# A minibinder against archaeal translation initiation factor 2 subunit beta

The target was translation initiation factor 2 subunit beta from Archaea.

Target sequence: MAEEYDYNKLLEKARKQLPDKVFKHERLEMPKLSSLIEGNRTFVKRFTDATSIIRRDSKHVMKYLAKELGSQANMEGTSAVFQGKFGSYTINTKFAKYVDLYVLCTECKKPDTTLIKENRMTFVKCEACGAKKHVDEIK

Starting minibinder, 77 residues: GNDDDDSYMFYFLFYDIQFSKFYKALYRIARKNKRKKYIRKFRKFKRFYRKFKRAIKREDFKEAERLFAKLVKIIKQ

Predicted starting complex, target first:
Amino acid sequence: MAEEYDYNKLLEKARKQLPDKVFKHERLEMPKLSSLIEGNRTFVKRFTDATSIIRRDSKHVMKYLAKELGSQANMEGTSAVFQGKFGSYTINTKFAKYVDLYVLCTECKKPDTTLIKENRMTFVKCEACGAKKHVDEIK
Amino acid sequence: GNDDDDSYMFYFLFYDIQFSKFYKALYRIARKNKRKKYIRKFRKFKRFYRKFKRAIKREDFKEAERLFAKLVKIIKQ
């Protein structure tokens, strides 16, 4: 009885951490990154358009992706260029992780957020519900 | 631009992240509780979750949608 109650409580906690959109089958309207492999480089075209949709500095997103891919990256015009051959699935998996960590509000799960810096610390501030969450720096 | 194809990849990758969080929680519960019902729930979720990830990677979004519905049902129970 006590063990079963404890596990049911843990399951319910895990369910509550999921966004309501999961249970409603609602689409999260976010950009897909378009990538092309040329030689030993991967180009993400119109990268600045995608990062503008999520209201994020392109260099911040690029730095995160480069770290996650174990790669070096540079901006070339509106494109981000990564050293190495990375498929669209791999890049977009890391981009979805970035959105989850740095764009979505942990309280209301809405993407209406901005990054702010206070006292050498970075926070995600939600414009919809007002929540503010500390996030790790990208090194 | 390309409405359906472009949005499907991100949509399913986002939910892959959410299912990964639930998968980890369910694993911990099953590992700590030796009762068959929690082990079966974990194994059932794991099986469909692996298929879901493969469907996304293949860009088989019809199959990914079908598996998404099954995973949500398991989460609710």
């Amino acid at each position: 009885m006590a063990e079963e109650y404890d596990y049911n409580k843990l399951l319910e906690k895990a369910r509550k951490q999921l966004p309501d959109k999961v249970f409603k089958h609602e689409r999260l309207e976010m950009p897909k990154l378009s990538s092309l492999i040329e030689g030993n480089r991967t180009f993400v075209k119109r990268f600045t358009d995608a990062t503008s949709i999520i209201r994020r500095d392109s260099k911040h997103v690029m730095k995160y992706l480069a770290k996650e891919l174990g790669s070096q990256a540079n901006m070339e015009g509106t494109s981000a260029v990564f050293q190495g051959k990375f498929g669209s699935y791999t890049i977009n998996t890391k981009f979805a992780k970035y959105v989850d960590l740095y764009v979505l509000c942990t309280e209301c799960k809405k993407p209406d957020t901005t990054l702010i810096k206070e006292n050498r610390m970075t926070f995600v501030k939600c414009e919809a519900c007002g929540a503010k969450k500390h996030v790790d720096e990208i090194k | 631009g390309n409405d359906d194809d472009d949005s499907y990849m991100f949509y399913f990758l986002f939910y892959d992240i959410q299912f990964s969080k639930f998968y980890k929680a369910l694993y911990r519960i099953a590992r700590k509780n030796k009762r068959k019902k929690y082990i079966r729930k974990f194994r059932k979720f794991k099986r469909f979750y692996r298929k879901f990830k493969r469907a996304i990677k293949r860009e088989d979004f019809k199959e990914a949608e079908r598996l998404f519905a099954k995973l949500v049902k398991i989460i609710k129970q």

All structures and binding outcomes here were computed, and none was measured by experiment.

## Helix 1 and the turn into helix 2

Round 1 introduced R35V/K37A. The binder's Arg35, in a loop, and Lys37, in helix 2, had both formed salt bridges with target Glu4. Checked in silico, the pair looked like a wash, and the starting design was kept. Val35 packed against target Glu3 and Ala37 against target Tyr7, so new packing may have offset the lost charge pairs.

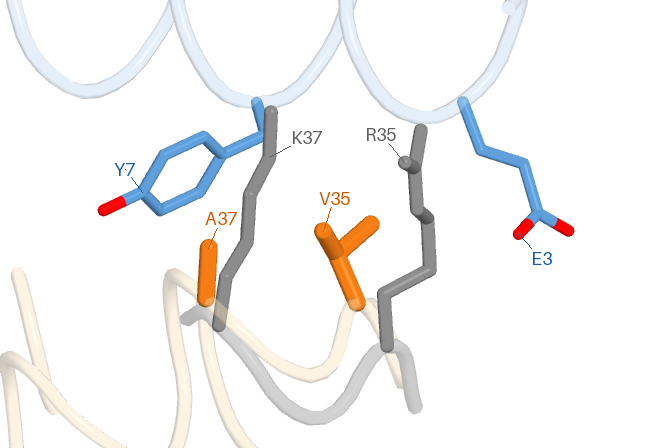
R35V/K37A near target Glu3 and Tyr7, with the old binder laid onto the new pose, old side chains in gray, new ones in orange and target residues in blue. Only one of the repeated predictions is pictured each time, with dashes for its possible hydrogen bonds; a bond that most other predictions lack is treated as absent in the text.

Round 2 tested I17S/Q77E. Ile17, in binder helix 1, had rested on target Ala96, Lys97 and Asp100, while the backbone of the terminal Gln77 hydrogen-bonded to target Arg15. Our model suggested that the pair hindered recognition of the target, and it was dropped. No reliable pose emerged. A small, polar serine could have given up useful packing, although either mutation might have been responsible.

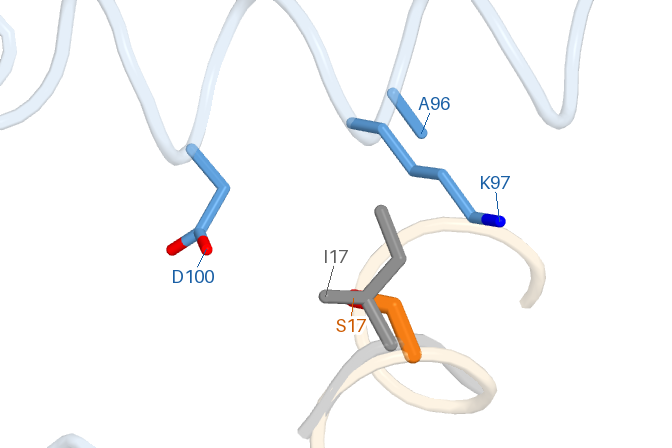
I17S beside target Ala96, Lys97 and Asp100.

Round 3 made N33F/Y38K. The binder's Asn33, in helix 1, and Tyr38, in helix 2, had both touched target Tyr7, and they hydrogen-bonded to target Tyr7 and Asn8, respectively. The variant was predicted to bind worse than the starting design and could not be placed with confidence. Disturbed packing around the target's tyrosine ring was one possible cause.

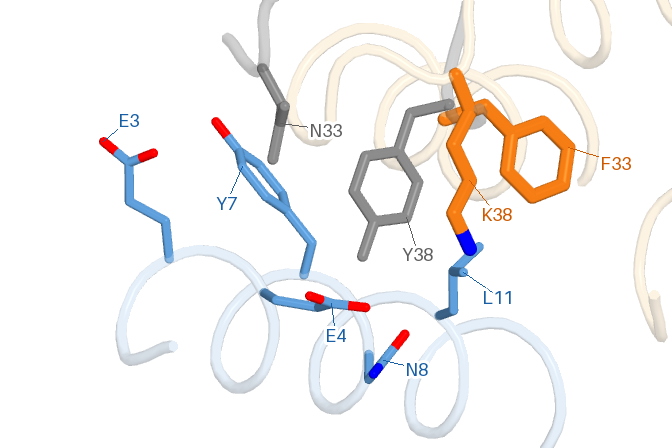
N33F/Y38K laid onto the earlier design's pose, near target Glu4, Tyr7 and Asn8.

Round 4 brought D6E/L13M to helix 1, where Asp6 had touched target Lys32 and Leu13 had lain against target Tyr89, Asn92 and Thr93. Compared with the starting design, this binder showed a loss of predicted affinity and was discarded. Its pose was uncertain, leaving the cost of two conservative mutations unexplained.

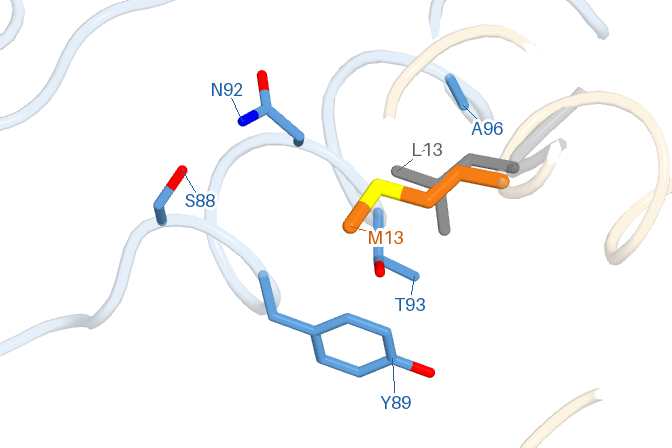
L13M beside target Tyr89, Asn92, Thr93 and Ala96.

## Along the binding face of helix 1

Round 5 combined M9Y/F14L, both in helix 1. Met9 had made no consistent contact, whereas Phe14 had packed against target Pro19, Leu28 and Leu104. Our calculations indicated that the pair strongly favored complex formation, and it became the best design so far.

The pose shifted. Tyr9 reached target Lys32 and Asn92, Leu14 settled on target Ala96 and Asp100, and binder Ser7 gained a hydrogen bond to the backbone of target Met30. Adding a ring at one position and removing one at the other may have let the helix seat better, but neither mutation was tested alone.

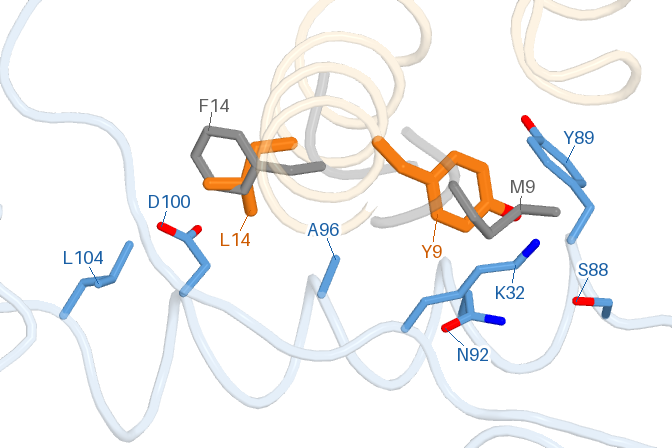
M9Y/F14L with target Lys32, Asn92, Ala96, Asp100 and Leu104.

Round 6 shortened two helix 1 side chains with L13A/I29V. Leu13 had covered target Tyr89, Asn92, Thr93 and Ala96, and Ile29 had touched target Tyr7. In silico, this looked like a downgrade from the round 5 design. Ala13 reached only target Thr93, while Val29 met target Glu3, Glu4 and Tyr7. Reduced coverage at position 13 was a plausible cause, though the valine could have contributed.

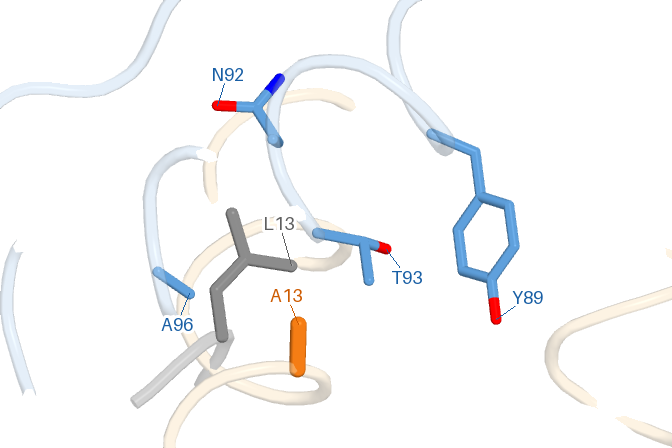
L13A facing target Tyr89, Asn92, Thr93 and Ala96.

Round 7 tried I29V/E65M. Ile29 had lain on target Tyr7, and Glu65, in binder helix 3, had no regular partner. The model suggested that the pair hindered recognition, so the round 5 design stood. Val29 retained its contact and Met65 reached target Phe23, while contacts along helix 1 were both gained and lost. These exchanges offered no clear explanation.

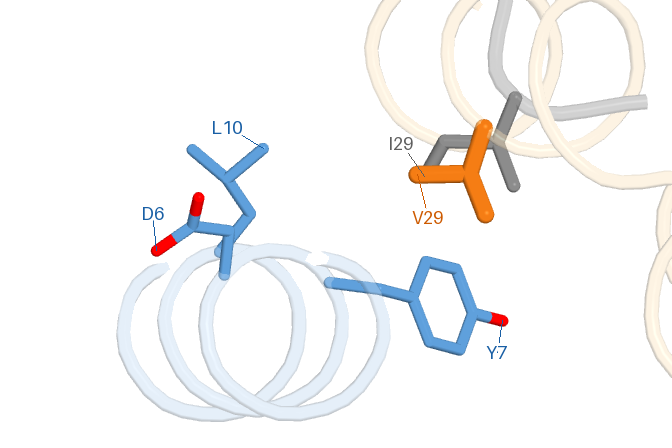
I29V near target Asp6, Tyr7 and Leu10.

## The surfaces around target Met30 and Val22

Round 8 made the single mutation F10M in helix 1, where Phe10 had pressed against target Met30, Ala96 and Val99. The variant was predicted to bind better and was carried forward. Met10 contacted target Met30, Lys32 and Asn92, and the binder's Leu14 gained target Met30 and Leu104. A flexible hydrophobic chain probably fitted this site more easily than a rigid ring, and may have left room for the leucine one turn away.

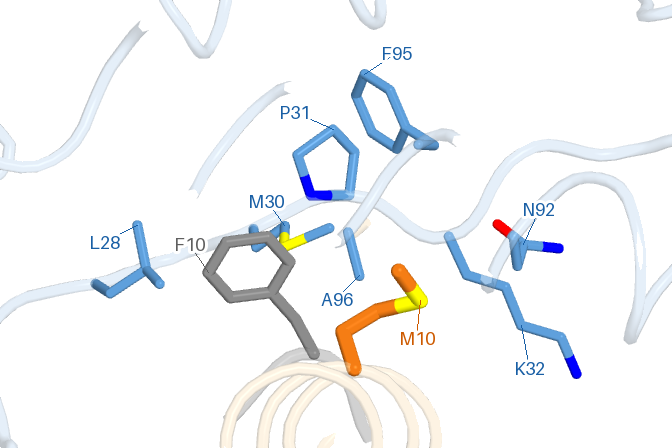
F10M among target Met30, Lys32, Asn92, Phe95 and Ala96.

Round 9 tested Y8Q/F68E. Tyr8, in helix 1, had lacked a stable contact, while Phe68, in helix 3, had lain on target Pro19, Lys21 and Val22. Compared with the best design so far, the binder showed essentially no change in predicted affinity, and the mutations were not kept. Gln8 found no lasting partner and Glu68 only grazed target Phe23. The ring's packing seemed dispensable, or was offset by new contacts elsewhere.

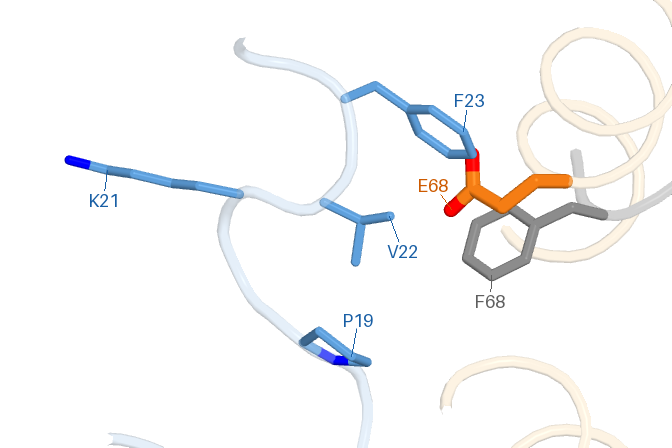
F68E near target Pro19, Lys21, Val22 and Phe23.

Round 10 placed D6L/I17L in helix 1. Asp6 had formed a salt bridge with target Lys32, and Ile17 had contacted target Ala96, Lys97 and Asp100. The calculations indicated that the pair strongly disfavored complex formation, and it was rejected. Both leucines kept their predecessors' neighbors, but the salt bridge was gone. That loss, or the altered branching at position 17, could have been responsible.

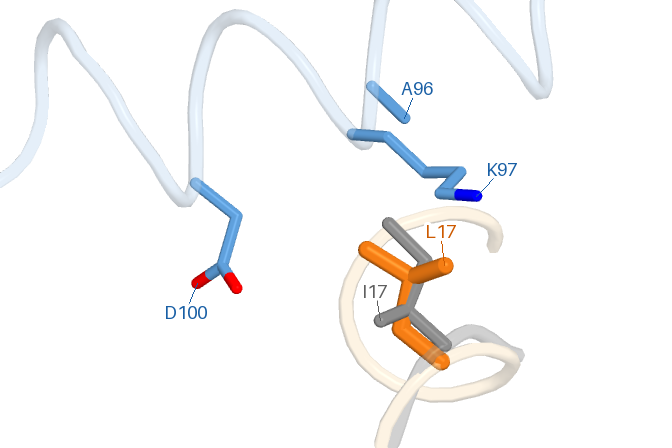
I17L against target Ala96, Lys97 and Asp100.

Round 11 made M10Q alone, replacing the methionine that had touched target Met30, Lys32 and Asn92. Checked computationally, it looked like a downgrade, and methionine stayed. Gln10 contacted target Met30 and Pro31. Glutamine resembles methionine in length and flexibility, so its polar amide was the likely liability in this partly hydrophobic site.

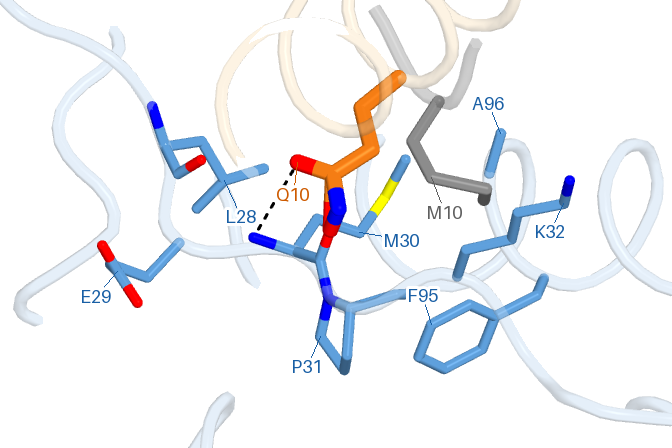
M10Q among target Met30, Pro31, Lys32 and Phe95.

Round 12 tried M10K/F12V in helix 1. Met10 had the same partners as before, and Phe12 had rested on target Val22. Our model suggested that the pair greatly hindered recognition, leaving the round 8 design in place. No dependable pose was found. A positive charge among hydrophobic groups and near target Lys32 would plausibly be costly, although the smaller residue at position 12 might also have mattered.

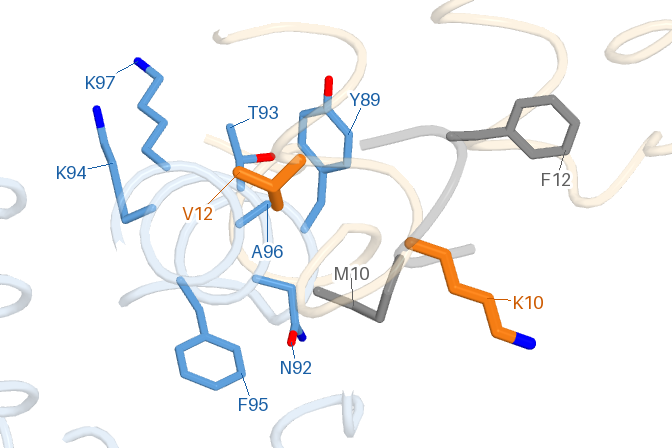
M10K/F12V laid onto the earlier design's pose, with target Tyr89, Asn92, Phe95 and Ala96.

## The two ends of the binder

Round 13 introduced D4E/K76N. Asp4, early in helix 1, had no persistent contact. Lys76, in helix 3, had packed along target Ala14, Arg15 and Leu18, hydrogen-bonded to the latter two, and formed a salt bridge with target Asp20. The variant was predicted to bind better and became the best design so far.

Asn76 simply hydrogen-bonded to target Arg15, and Glu4 lay near the like charge of target Glu29, so the direct contacts did not explain the gain. It may have been indirect, since binder Ser7 now packed against target Glu29 and Met30 and regained the hydrogen bond to the latter's backbone that it had lost in round 8.

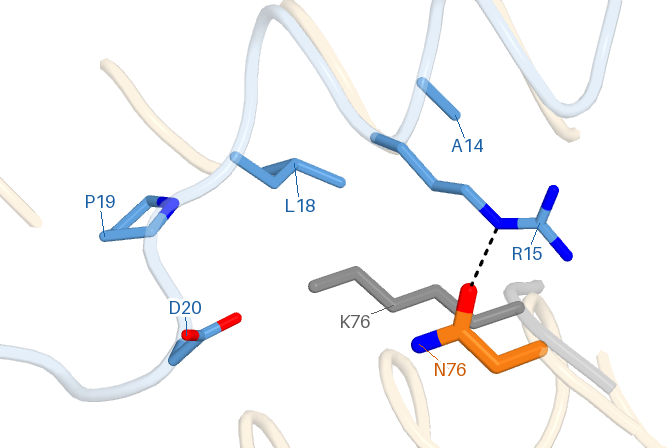
K76N beside target Ala14, Arg15, Leu18 and Asp20.

## The target's Leu28 loop and Ala96 helix

Round 14 tested Y11F/N33S in helix 1. Tyr11 had hydrogen-bonded to the backbone of target Leu28, and Asn33 had touched target Glu3. Relative to the best design so far, the binder showed a loss of computed affinity and was set aside. Phe11 packed against target Arg27 and Leu28 without the hydrogen bond, and Ser33 met target Tyr7. The missing hydroxyl at position 11 was a possible cause.

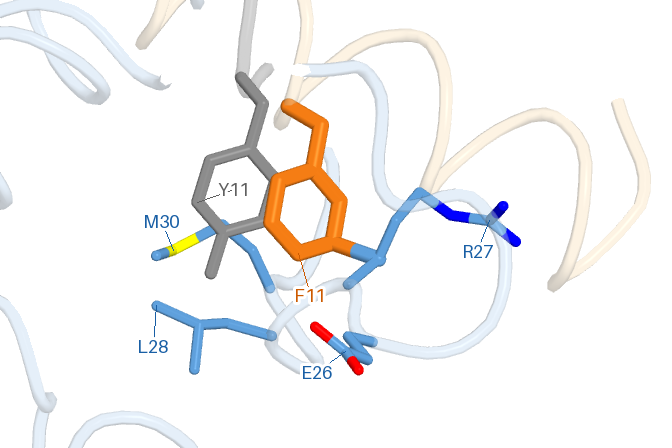
Y11F near target Glu26, Arg27, Leu28 and Met30.

Round 15 made I17V/K53R. Ile17 had sat on target Ala96, Lys97 and Asp100, while Lys53, in binder helix 2, had no regular partner. Our calculations indicated that the pair was about neutral toward complex formation, and it was not adopted. Val17 kept the same neighbors, and Arg53 merely brushed target Tyr89. Valine shares isoleucine's beta branch, which may have preserved the fit. The binder's Ser7 hydrogen bond disappeared without evident cost.

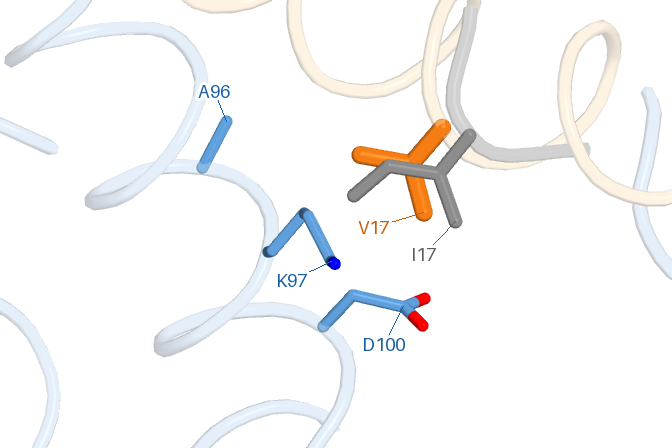
I17V against target Ala96, Lys97 and Asp100.

Round 16 combined Y11F/K53R, replacing the tyrosine bonded to target Leu28 and the unengaged lysine. In silico, this looked like a downgrade from the round 13 design. Phe11 lay against target Val22, and Arg53 again scarcely reached target Tyr89. Because K53R had been tolerated in round 15, suspicion fell on Y11F.

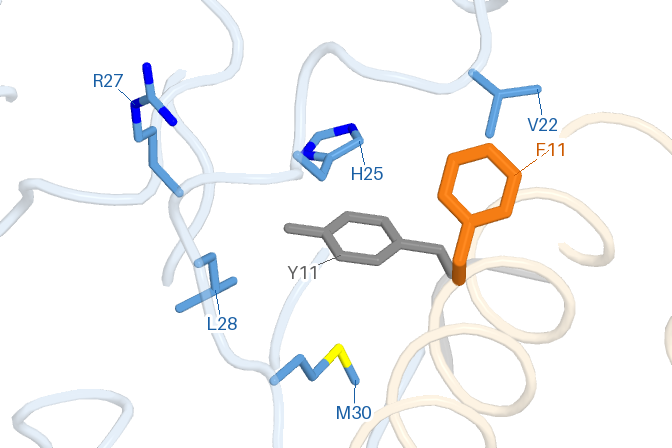
Y11F with target Val22, His25, Arg27 and Leu28.

Round 17 made Y11F alone, removing only the hydroxyl from the side chain bonded to the backbone of target Leu28. The model suggested that this hindered recognition, and tyrosine was retained. Phe11 still touched target Leu28, so ring packing apparently could not replace the hydrogen bond. Binder Ser7 also lost its bond, but that had happened in the neutral round 15 too, making the tyrosine's own bond the likelier explanation.

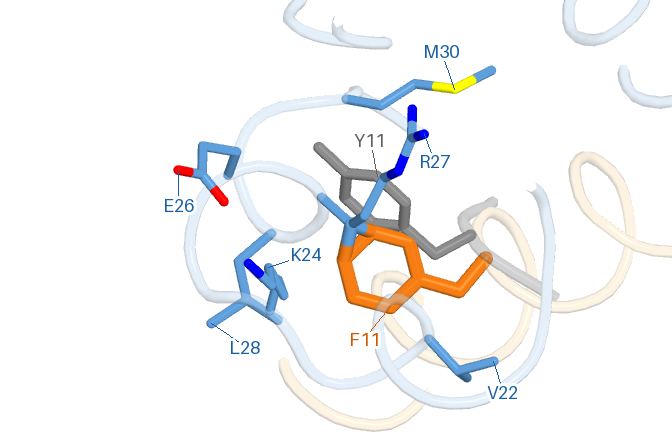
Y11F beside target Glu26, Arg27, Leu28 and Met30.

Round 18 tried Y11F/I29V. Tyr11 had held the backbone of target Leu28, and Ile29 had contacted target Asp6 and Tyr7. The variant was predicted to bind worse and was dropped. Phe11 hardly reached target Leu28, and Val29 kept only target Tyr7. Since Y11F was unfavorable alone, the valine's contribution remained unclear.

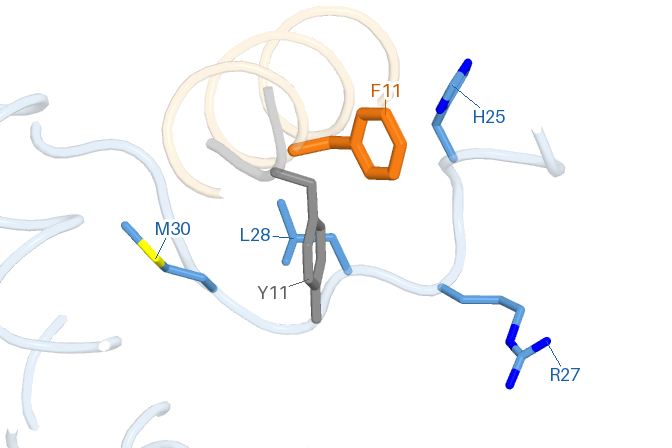
Y11F near target His25, Arg27, Leu28 and Met30.

Round 19 tested G1N/Y11F. Gly1, at the binder's amino terminus, had no stable contact, and Tyr11 had its bond to target Leu28. Compared with the best design so far, this binder showed a loss of predicted affinity. Asn1 remained unengaged, while Phe11 packed against target Pro19 and Val22. The lost hydrogen bond was again the probable cause.

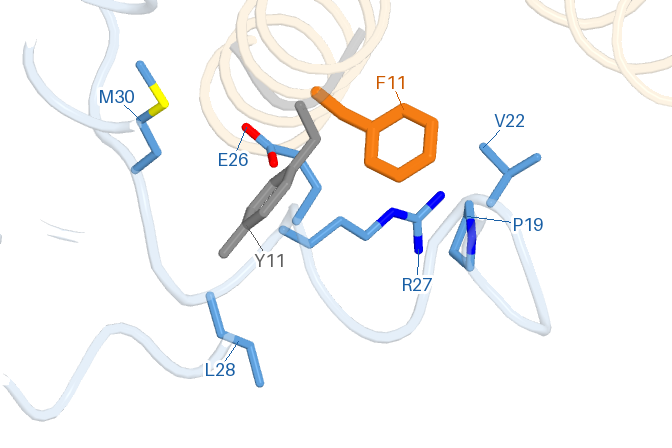
Y11F with target Pro19, Val22, Arg27 and Leu28.

## The interface as a whole

The best design overall came from round 13. It carried D4E/M9Y/F10M/F14L/K76N, had a confidently modelled interface, and was predicted to bind far better than the starting design.

Final sequence: GNDEDDSYYMYFLLYDIQFSKFYKALYRIARKNKRKKYIRKFRKFKRFYRKFKRAIKREDFKEAERLFAKLVKIINQ

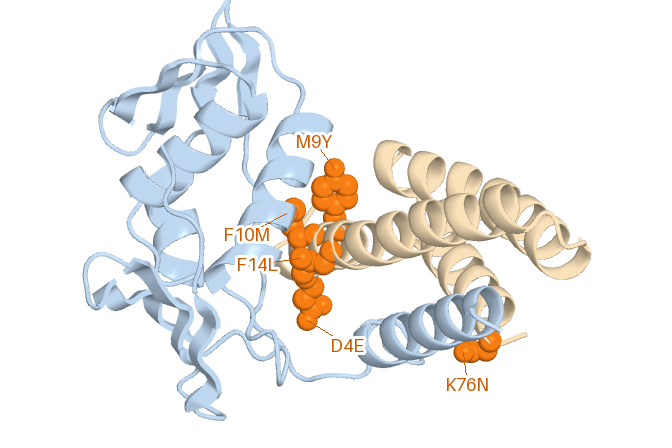
The whole final complex, with the target in pale blue, the binder in pale orange and side chains that differ from the start as orange spheres.

The predictions favored an interface carried mainly by binder helix 1, with the clearest evidence at two adjacent positions. Position 10 was best served by a flexible hydrophobic chain against target Met30, Phe95 and Ala96, where methionine outperformed phenylalanine and glutamine. Position 11 called for tyrosine over phenylalanine, apparently to hydrogen-bond to the backbone of target Leu28.

Paired mutations gave more tentative guidance. The models favored binder Tyr9 together with Leu14, and Glu4 together with Asn76. They also supported keeping binder Asp6 near target Lys32, leucine at position 13 against target Tyr89 and Asn92, and isoleucine or valine at position 17 over target Ala96. Replacing the binder's Arg35, Lys37 or Phe68 made little difference in the combinations tried.

The predictions argued against a polar side chain at position 10, and probably a charged one, and against removing the hydroxyl at position 11. Less certainly, they discouraged reshaping binder Leu13 or altering the binder's Ile29, Asn33 and Tyr38 around target Tyr7.